Client: What chemical problem does this site on Helicobacter arsenate reductase pose?

Consultant: A nanobody must fit a largely helical surface where acidic, basic and polar side chains surround an exposed methionine. All structures and binding outcomes here are computed, not measured.

Client: The target is MGVPLLYGIKTCGSVKKAIKLLDSHQIVYDFIDLKIHTPSLKDIEIWATQKGIQTILNTKGMTYKNLKKDNQLPQNDTLEENIALLHRVPMLLKRPIISYKEMLVVGFDEDTLMDFVQYVKGNQ

The starting nanobody, numbered sequentially rather than by an antibody scheme, is EVQLVESGGGLVQTGDSLRLSCAASGSDDALNRPAWFRQAPGKQRELVARVTKKGKLIYADFAKVRFTISRDTAKQTVYLQMSSLRPEDTAVYYCAVIHKPQSYWGQGTQVTVSS

This is the structural model for those sequences.
């Protein structure tokens, strides 16, 4: 019966908002720092299948733009190649990613996080 | 302390309608952010519908067309109107409320939809 996993960066505004909301509802979770830890290929595949690659891959930031400039993006824009890209460069993940059992949240939205809070409390 | 009691479940056939009720007691503000969840055997509890703090209605994708959450604050009761029921809707249905930091849950009411 593990606890929620929150993947993110400590200084990210959306991550800070998510942590504040979870803490106010006394949700115990483990923080996974994406600067230090790489999510597994299997986890990234599950997330991409569940939410879609466009939901989890940040193509608007400087990390992605620099890879494009340096010709380090996949030759084809396939699901499999983008999963491999996210595993190689986890900083391309949109933040936070919060998972518990079958439920996944990407980014910060108060209503979505409240659904997550009730899901956690109902499945512990 | 908030208490929740679900009722209205039962055995119905595919295509039938059913209305679930959840009576809340234990405080004047017992129906805070009410929600319906369901749990099929061997599965996680999943959201069906809820009412946000500001009164917005949120539905799971499977429920958006067929189910309606409503409430009667004078009776401290929340309802789930279910229509066009399918065998995959078979589950125990739970109502829940949030009184931060706590969530309160009913004991559940069984809905069984036969072919």
């Amino acid at each position: 019966m593990g606890v929620p996993l929150l993947y993110g960066i400590k200084t990210c505004g959306s991550v800070k908002k998510a942590i504040k909301l979870l803490d106010s509802h006394q949700i115990v979770y483990d923080f996974i720092d994406l600067k230090i830890h790489t999510p597994s290929l299997k986890d990234i595949e599950i997330w991409a299948t569940q939410k879609g690659i466009q939901t989890i891959l940040n193509t608007k930031g400087m990390t992605y733009k620099n890879l494009k400039k340096d010709n380090q993006l996949p030759q084809n824009d396939t699901l499999e190649e983008n999963i491999a890209l996210l595993h190689r460069v986890p900083m391309l993940l949109k933040r936070p990613i919060i998972s518990y059992k079958e439920m996944l949240v990407v980014g910060f939205d108060e209503d979505t996080l409240m659904d997550f809070v009730q899901y956690v409390k109902g499945n512990q | 302390e908030v208490q929740l009691v679900e009722s209205g479940g039962g055995l119905v056939q595919t295509g039938d309608s059913l209305r679930l009720s959840c009576a809340a007691s234990g405080s004047d503000d017992a129906l805070n952010r009410p929600a319906w969840f369901r749990q099929a055997p061997g599965k996680q509890r999943e959201l069906v519908a809820r009412v946000t703090k500001k009164g917005k209605l949120i539905y799971a994708d499977f429920a958006k067309v067929r189910f309606t959450i409503s409430r009667d604050t004078a009776k401290q009761t929340v309802y789930l109107q279910m229509s066009s029921l399918r065998p995959e809707d078979t589950a125990v249905y739970y109502c829940a409320v949030i009184h931060k930091p706590q969530s309160y849950w009913g004991q559940g009411t069984q809905v069984t939809v036969s072919s």

In the binder, CDR1's Arg33 contacts target Met114, CDR3's Ala96 grazes target Gln118, and Ile98 meets both. If Arg33→His/Ala96→Gly/Ile98→Gly were the only difference, would predicted binding remain the same?

Consultant: No, it would fall sharply, with no reliable pose. The glycines may remove packing and loosen CDR3.

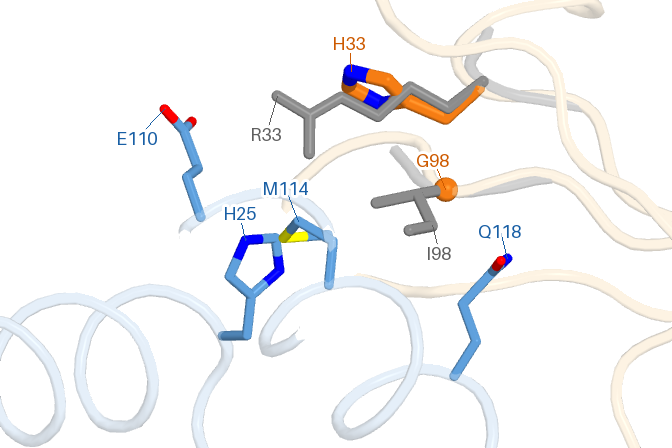
Arg33→His/Ile98→Gly near target Met114 and Gln118, with old side chains gray, new ones orange and target residues blue. Throughout, dashed lines are the polar contacts of just the one model drawn; the description keeps to bonds found in a majority of the models.

Client: CDR2's Thr52 touches target Asp111; CDR3's Lys100 touches target Ser24 and His25, and Ser103 target Lys121. Suppose Thr52→Lys/Lys100→Ser/Ser103→Gln were present. Would this be a poorer binder?

Consultant: Yes, a much poorer one in the predictions, without a clear placement. Serine may be too short to replace lysine's contacts.

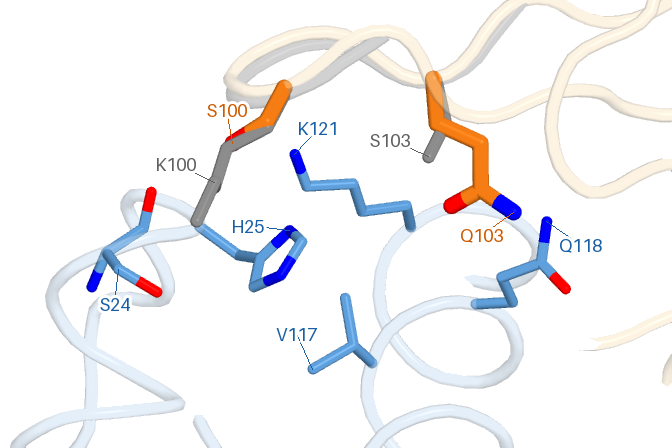
Lys100→Ser/Ser103→Gln near target Ser24, His25 and Lys121.

Client: In CDR2, Arg50 forms salt bridges with target Asp111 and Asp115, and Lys56 with Asp111. True or false: Arg50→Ile/Lys56→Arg strengthens predicted binding.

Consultant: False; it gets far weaker, and docking is uncertain. Isoleucine cannot pair with aspartate, a plausible cost.

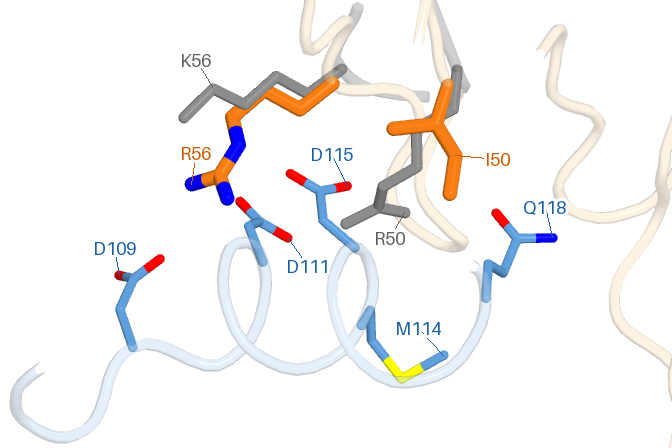
Arg50→Ile/Lys56→Arg near target Asp111 and Asp115.

Client: Arg50 also hydrogen-bonds to target Asp111's backbone, while Ala96 skims Gln118. Statement: Arg50→Lys/Ala96→Gly would impair recognition. True?

Consultant: True, predicted recognition suffers greatly, with no dependable pose. Lysine keeps the charge but lacks arginine's broad hydrogen-bonding head; Gly96 could equally be responsible.

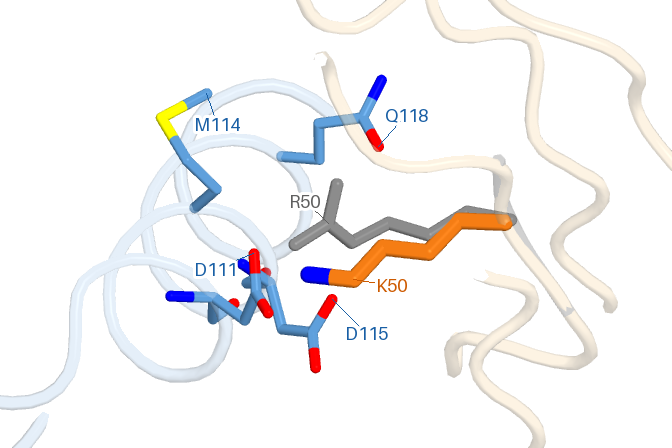
Arg50→Lys near target Asp111 and Asp115.

Client: Arg33 and Ile98 share target Met114, and Lys100 meets Ser24 and His25. If Arg33→Gln/Ile98→Val/Lys100→Arg were the only difference, would predicted binding remain the same?

Consultant: No, it would increase, making this the running best. Gln33 brushes target Met114 and Gln118, Val98 rests on both, and Arg100 keeps lysine's partners. Smaller residues may fit better around Met114, though the contacts hardly explain the gain.

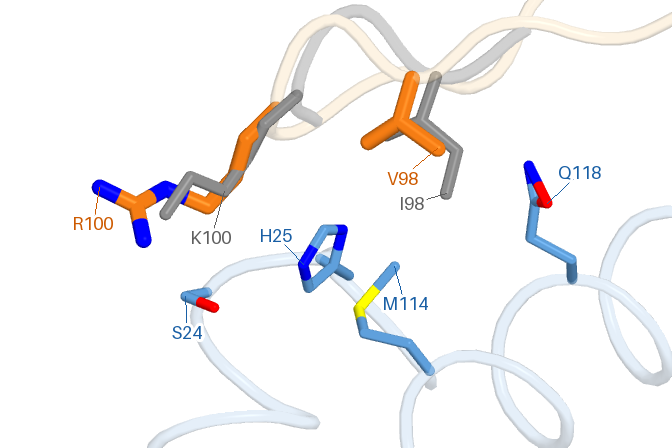
Ile98→Val/Lys100→Arg near target Ser24, His25, Met114 and Gln118.

Client: Gln33 now touches the target lightly, and CDR2's Leu57 has no lasting contact. Suppose Gln33→Arg/Leu57→Ala were present. Would this be a poorer binder?

Consultant: Yes, far poorer by prediction, with no settled pose. Arginine may fit less well, or Leu57 may support its own loop.

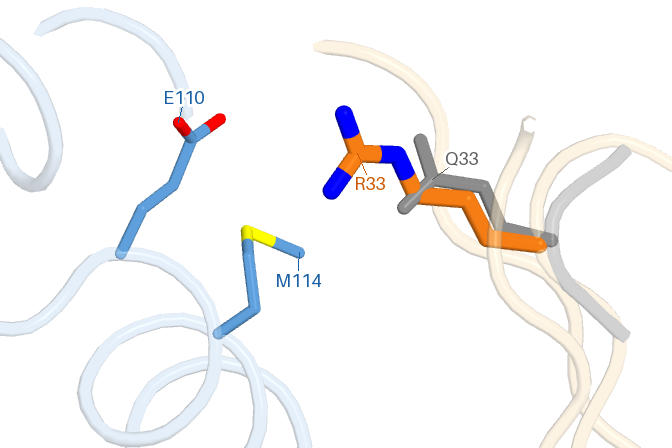
Gln33→Arg near target Glu110 and Met114.

Client: CDR3's Pro101 lies against target His25 and Gln26, its backbone bonding to Lys121, and Gln33 grazes Met114. True or false: Gln33→Arg/Pro101→Arg strengthens predicted binding.

Consultant: False; it gets much weaker. Arg33 pairs with target Asp111 and Asp115, and Arg101 with Glu110, but the binder shifts, losing hydrogen bonds from Arg45 to target Asn123 and Arg50 to Asp111. The new salt bridges may pull it out of register.

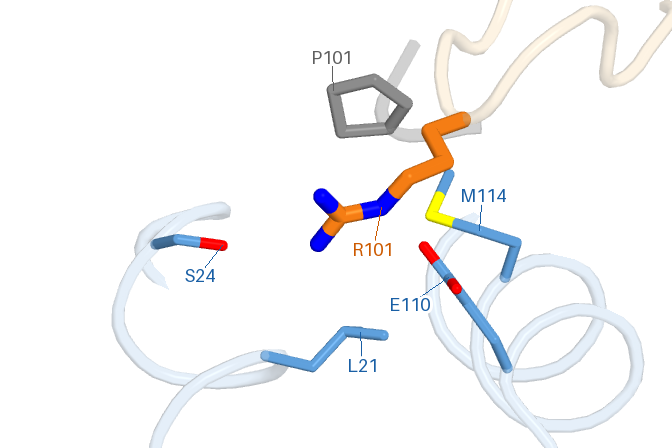
Pro101→Arg near target Ser24, Glu110 and Met114.

Client: Val98 rests on target Met114 and Gln118, which Gln33 skims. Statement: Gln33→Arg/Val98→Ile would impair recognition. True?

Consultant: True, predicted recognition drops steeply, and placement is unclear. This is the starting design plus Arg100, so that mutation alone does not account for the earlier gain.

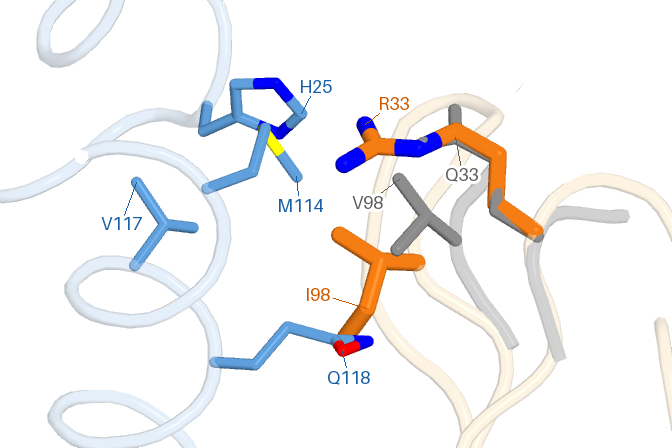
Gln33→Arg/Val98→Ile near target Met114 and Gln118.

Client: Arg50 pairs with target Asp115, Arg100 touches Ser24 and His25, and CDR3's Gln102 hydrogen-bonds to Gln26. If Arg50→Asn/Arg100→Asn/Gln102→Trp were the only difference from the running best, would predicted binding remain the same?

Consultant: No, it would decrease greatly, without a trustworthy pose. The asparagines sacrifice charge and reach, and tryptophan may disrupt a polar contact.

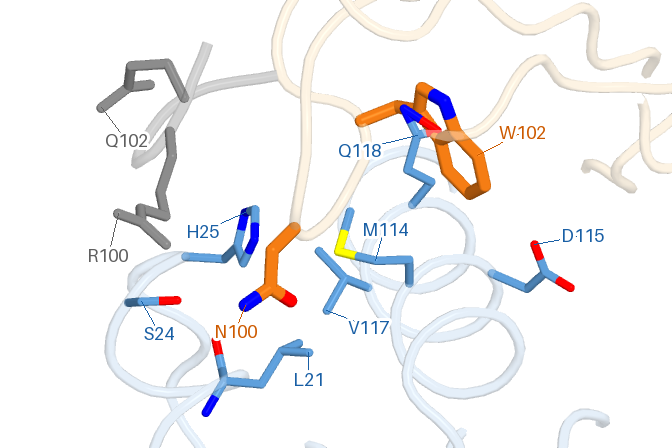
Arg100→Asn/Gln102→Trp near target Ser24 and His25.

Client: Val98 covers target Met114 and Gln118; Pro101 meets His25 and Gln26. Suppose Val98→Ile/Pro101→Arg were present. Would this be a poorer binder?

Consultant: Yes, much poorer as modelled, with uncertain docking. Isoleucine's extra carbon may fit less well, though the starting design accommodates it.

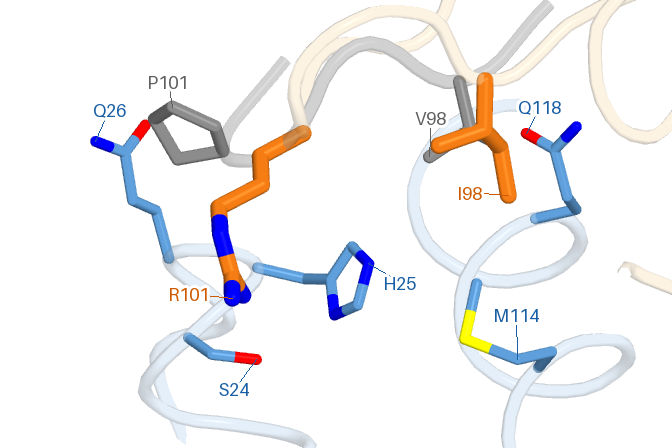
Val98→Ile/Pro101→Arg near target His25, Gln26, Met114 and Gln118.

Client: Arg100 lies against target Ser24 and His25, and Ser103 brushes Gln118 and Lys121. True or false: Arg100→Tyr/Ser103→Lys strengthens predicted binding.

Consultant: False; it weakens drastically, and no convincing pose emerges. Lys103 might repel target Lys121, or tyrosine's rigid ring might fit poorly.

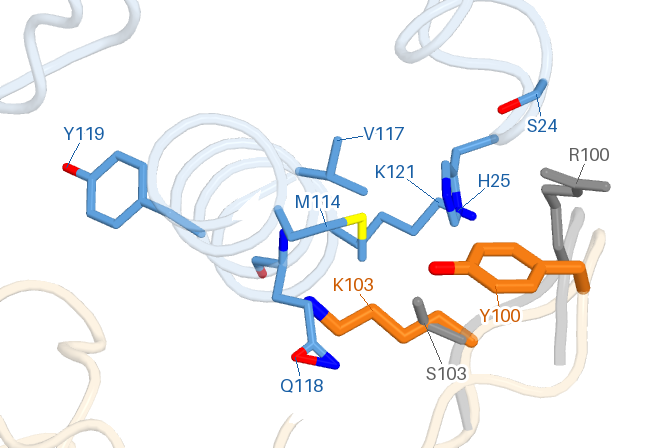
Arg100→Tyr/Ser103→Lys near target Ser24, His25 and Lys121.

Client: Arg50 pairs with target Asp115 and, like Val98, touches Met114. Statement: Arg50→Phe/Val98→Ile would impair recognition. True?

Consultant: True, predicted recognition is severely impaired, with placement unresolved. Phenylalanine could suit methionine but offers the aspartates no charge partner.

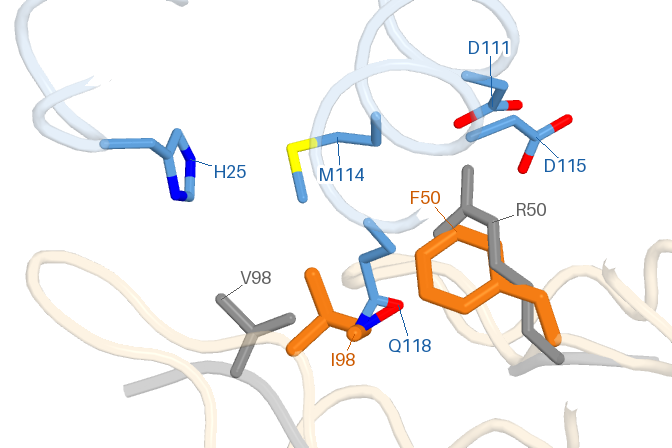
Arg50→Phe/Val98→Ile near target Asp111, Met114 and Asp115.

Client: Thr52 skims target Asp111, and Val98 contacts Met114 and Gln118. If Thr52→Asn/Val98→Ile were the only difference, would predicted binding remain the same?

Consultant: No, it would plunge, with no reliable arrangement. Ile98 recurs in these losses, suggesting valine fits better, but it is never tried alone.

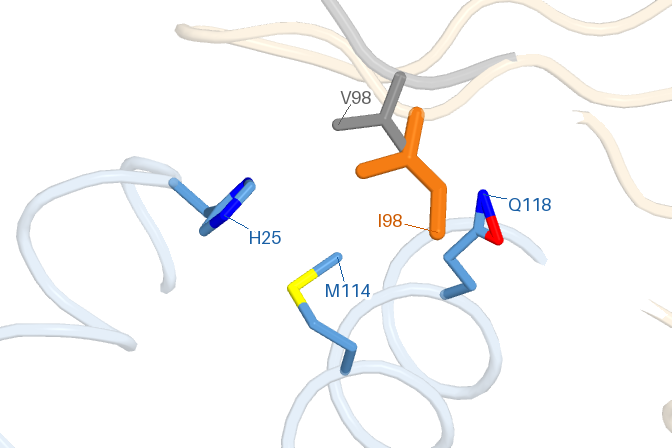
Val98→Ile near target His25, Met114 and Gln118.

Client: CDR2's Ile58 touches target Asp111, and Pro101 meets His25, Gln26 and Lys121. Suppose Ile58→Gly/Pro101→Arg were present. Would this be a poorer binder?

Consultant: No, a far better one by prediction, and the new running best. Arg101 hydrogen-bonds to target Ser24 and lies along His25, while Gly58 makes no lasting contact. Framework Phe37 gains target Tyr119, and Leu47 and Arg50 settle against Asp115, although Arg50 and Lys56 lose bonds to Asp111. Removing a greasy side chain beside that acid may let the binder reseat. Arg101 also appears in losing variants, so its value seems to depend on context.

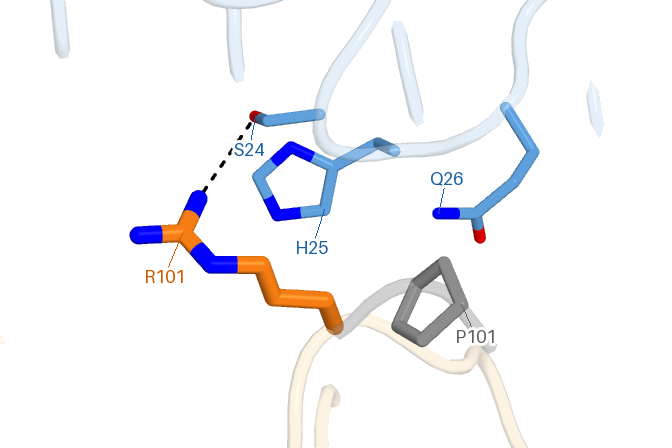
Pro101→Arg near target Ser24, His25 and Gln26.

Client: Val98 contacts target Met114, Gln102 hydrogen-bonds to Gln26, and Ser103 now does so to Gln118. True or false: Val98→Ala/Gln102→Leu/Ser103→Asn strengthens predicted binding.

Consultant: False; it gets far weaker, with docking in doubt. Alanine offers less packing surface, and leucine's side chain cannot hydrogen-bond; either could matter.

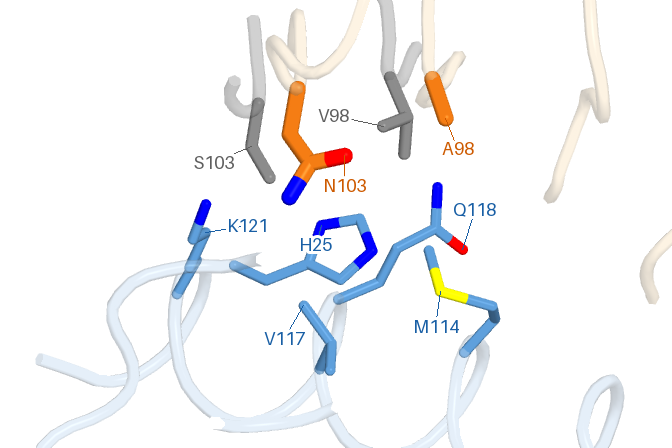
Val98→Ala/Ser103→Asn near target Met114, Gln118 and Lys121.

Client: Ala96 grazes target Gln118, to which CDR3's Val97 makes a backbone hydrogen bond. Statement: Ala96→Ser/Val97→Asn would impair recognition. True?

Consultant: True, predicted recognition is much worse. Ser96 gains a hydrogen bond to Gln118, but Asn97 loses the backbone one. Valine may hold the strand in shape better than asparagine.

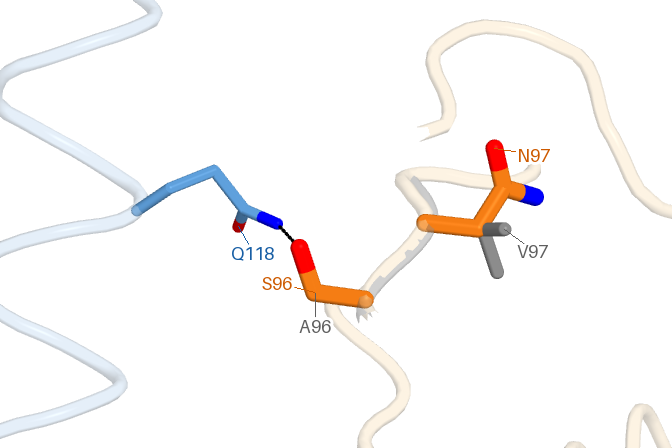
Ala96→Ser/Val97→Asn near target Gln118.

Client: Thr52 rests on target Asp111, and Ala96 brushes Gln118. If Thr52→Ser/Ala96→Tyr were the only difference, would predicted binding remain the same?

Consultant: No, it would decrease sharply, leaving no credible pose. Tyrosine may crowd Gln118, and serine lacks threonine's packing methyl.

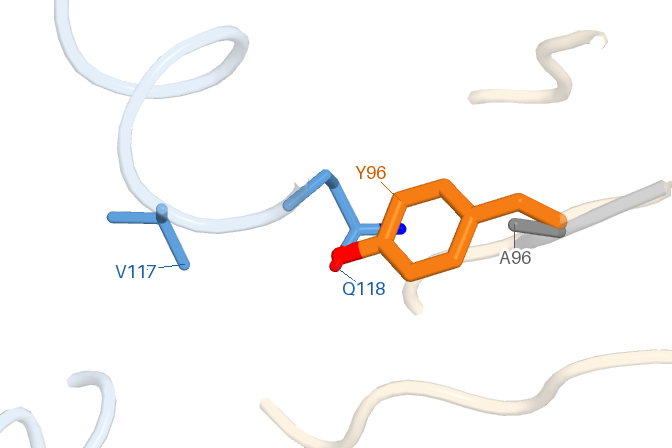
Ala96→Tyr near target Val117 and Gln118.

Client: Which design is best overall?

Consultant: The one carrying Arg33→Gln/Ile58→Gly/Ile98→Val/Lys100→Arg/Pro101→Arg. Its predicted binding is far better than the start's, and its interface is confidently modelled.

Its sequence is EVQLVESGGGLVQTGDSLRLSCAASGSDDALNQPAWFRQAPGKQRELVARVTKKGKLGYADFAKVRFTISRDTAKQTVYLQMSSLRPEDTAVYYCAVVHRRQSYWGQGTQVTVSS

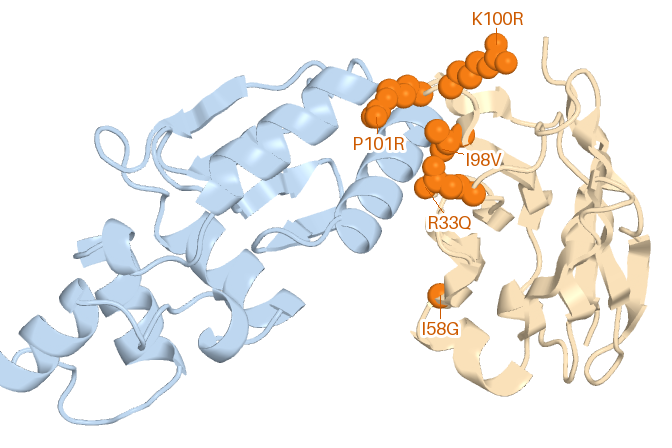
The final complex, target pale blue and binder pale orange, with side chains differing from the start as orange spheres.

Client: What does this target want from a binder?

Consultant: The predictions favor compact hydrophobic Val98 against target Met114 and Gln118, with Val97's backbone and small, polar Ser103 hydrogen-bonding to Gln118. The target's acids suit positive partners, Arg50 for Asp115 and Lys53 for Glu110, with Thr52 against Asp111. Long polar side chains serve the neighboring patch: Arg101 for target Ser24 and His25, and Gln102 for Gln26. Framework contacts complete the interface, notably aromatic Phe37 on target Gln118 and Tyr119, Leu47 on Asp115, Trp105 on Gly122, and Arg45's backbone bond to Asn123.

Every trial mutates several positions, so individual preferences remain inferences. The predictions favor keeping Gln33 and Gly58, and argue against replacing Arg50 or Ala96, resizing Val98, or adding salt bridges that displace the binder.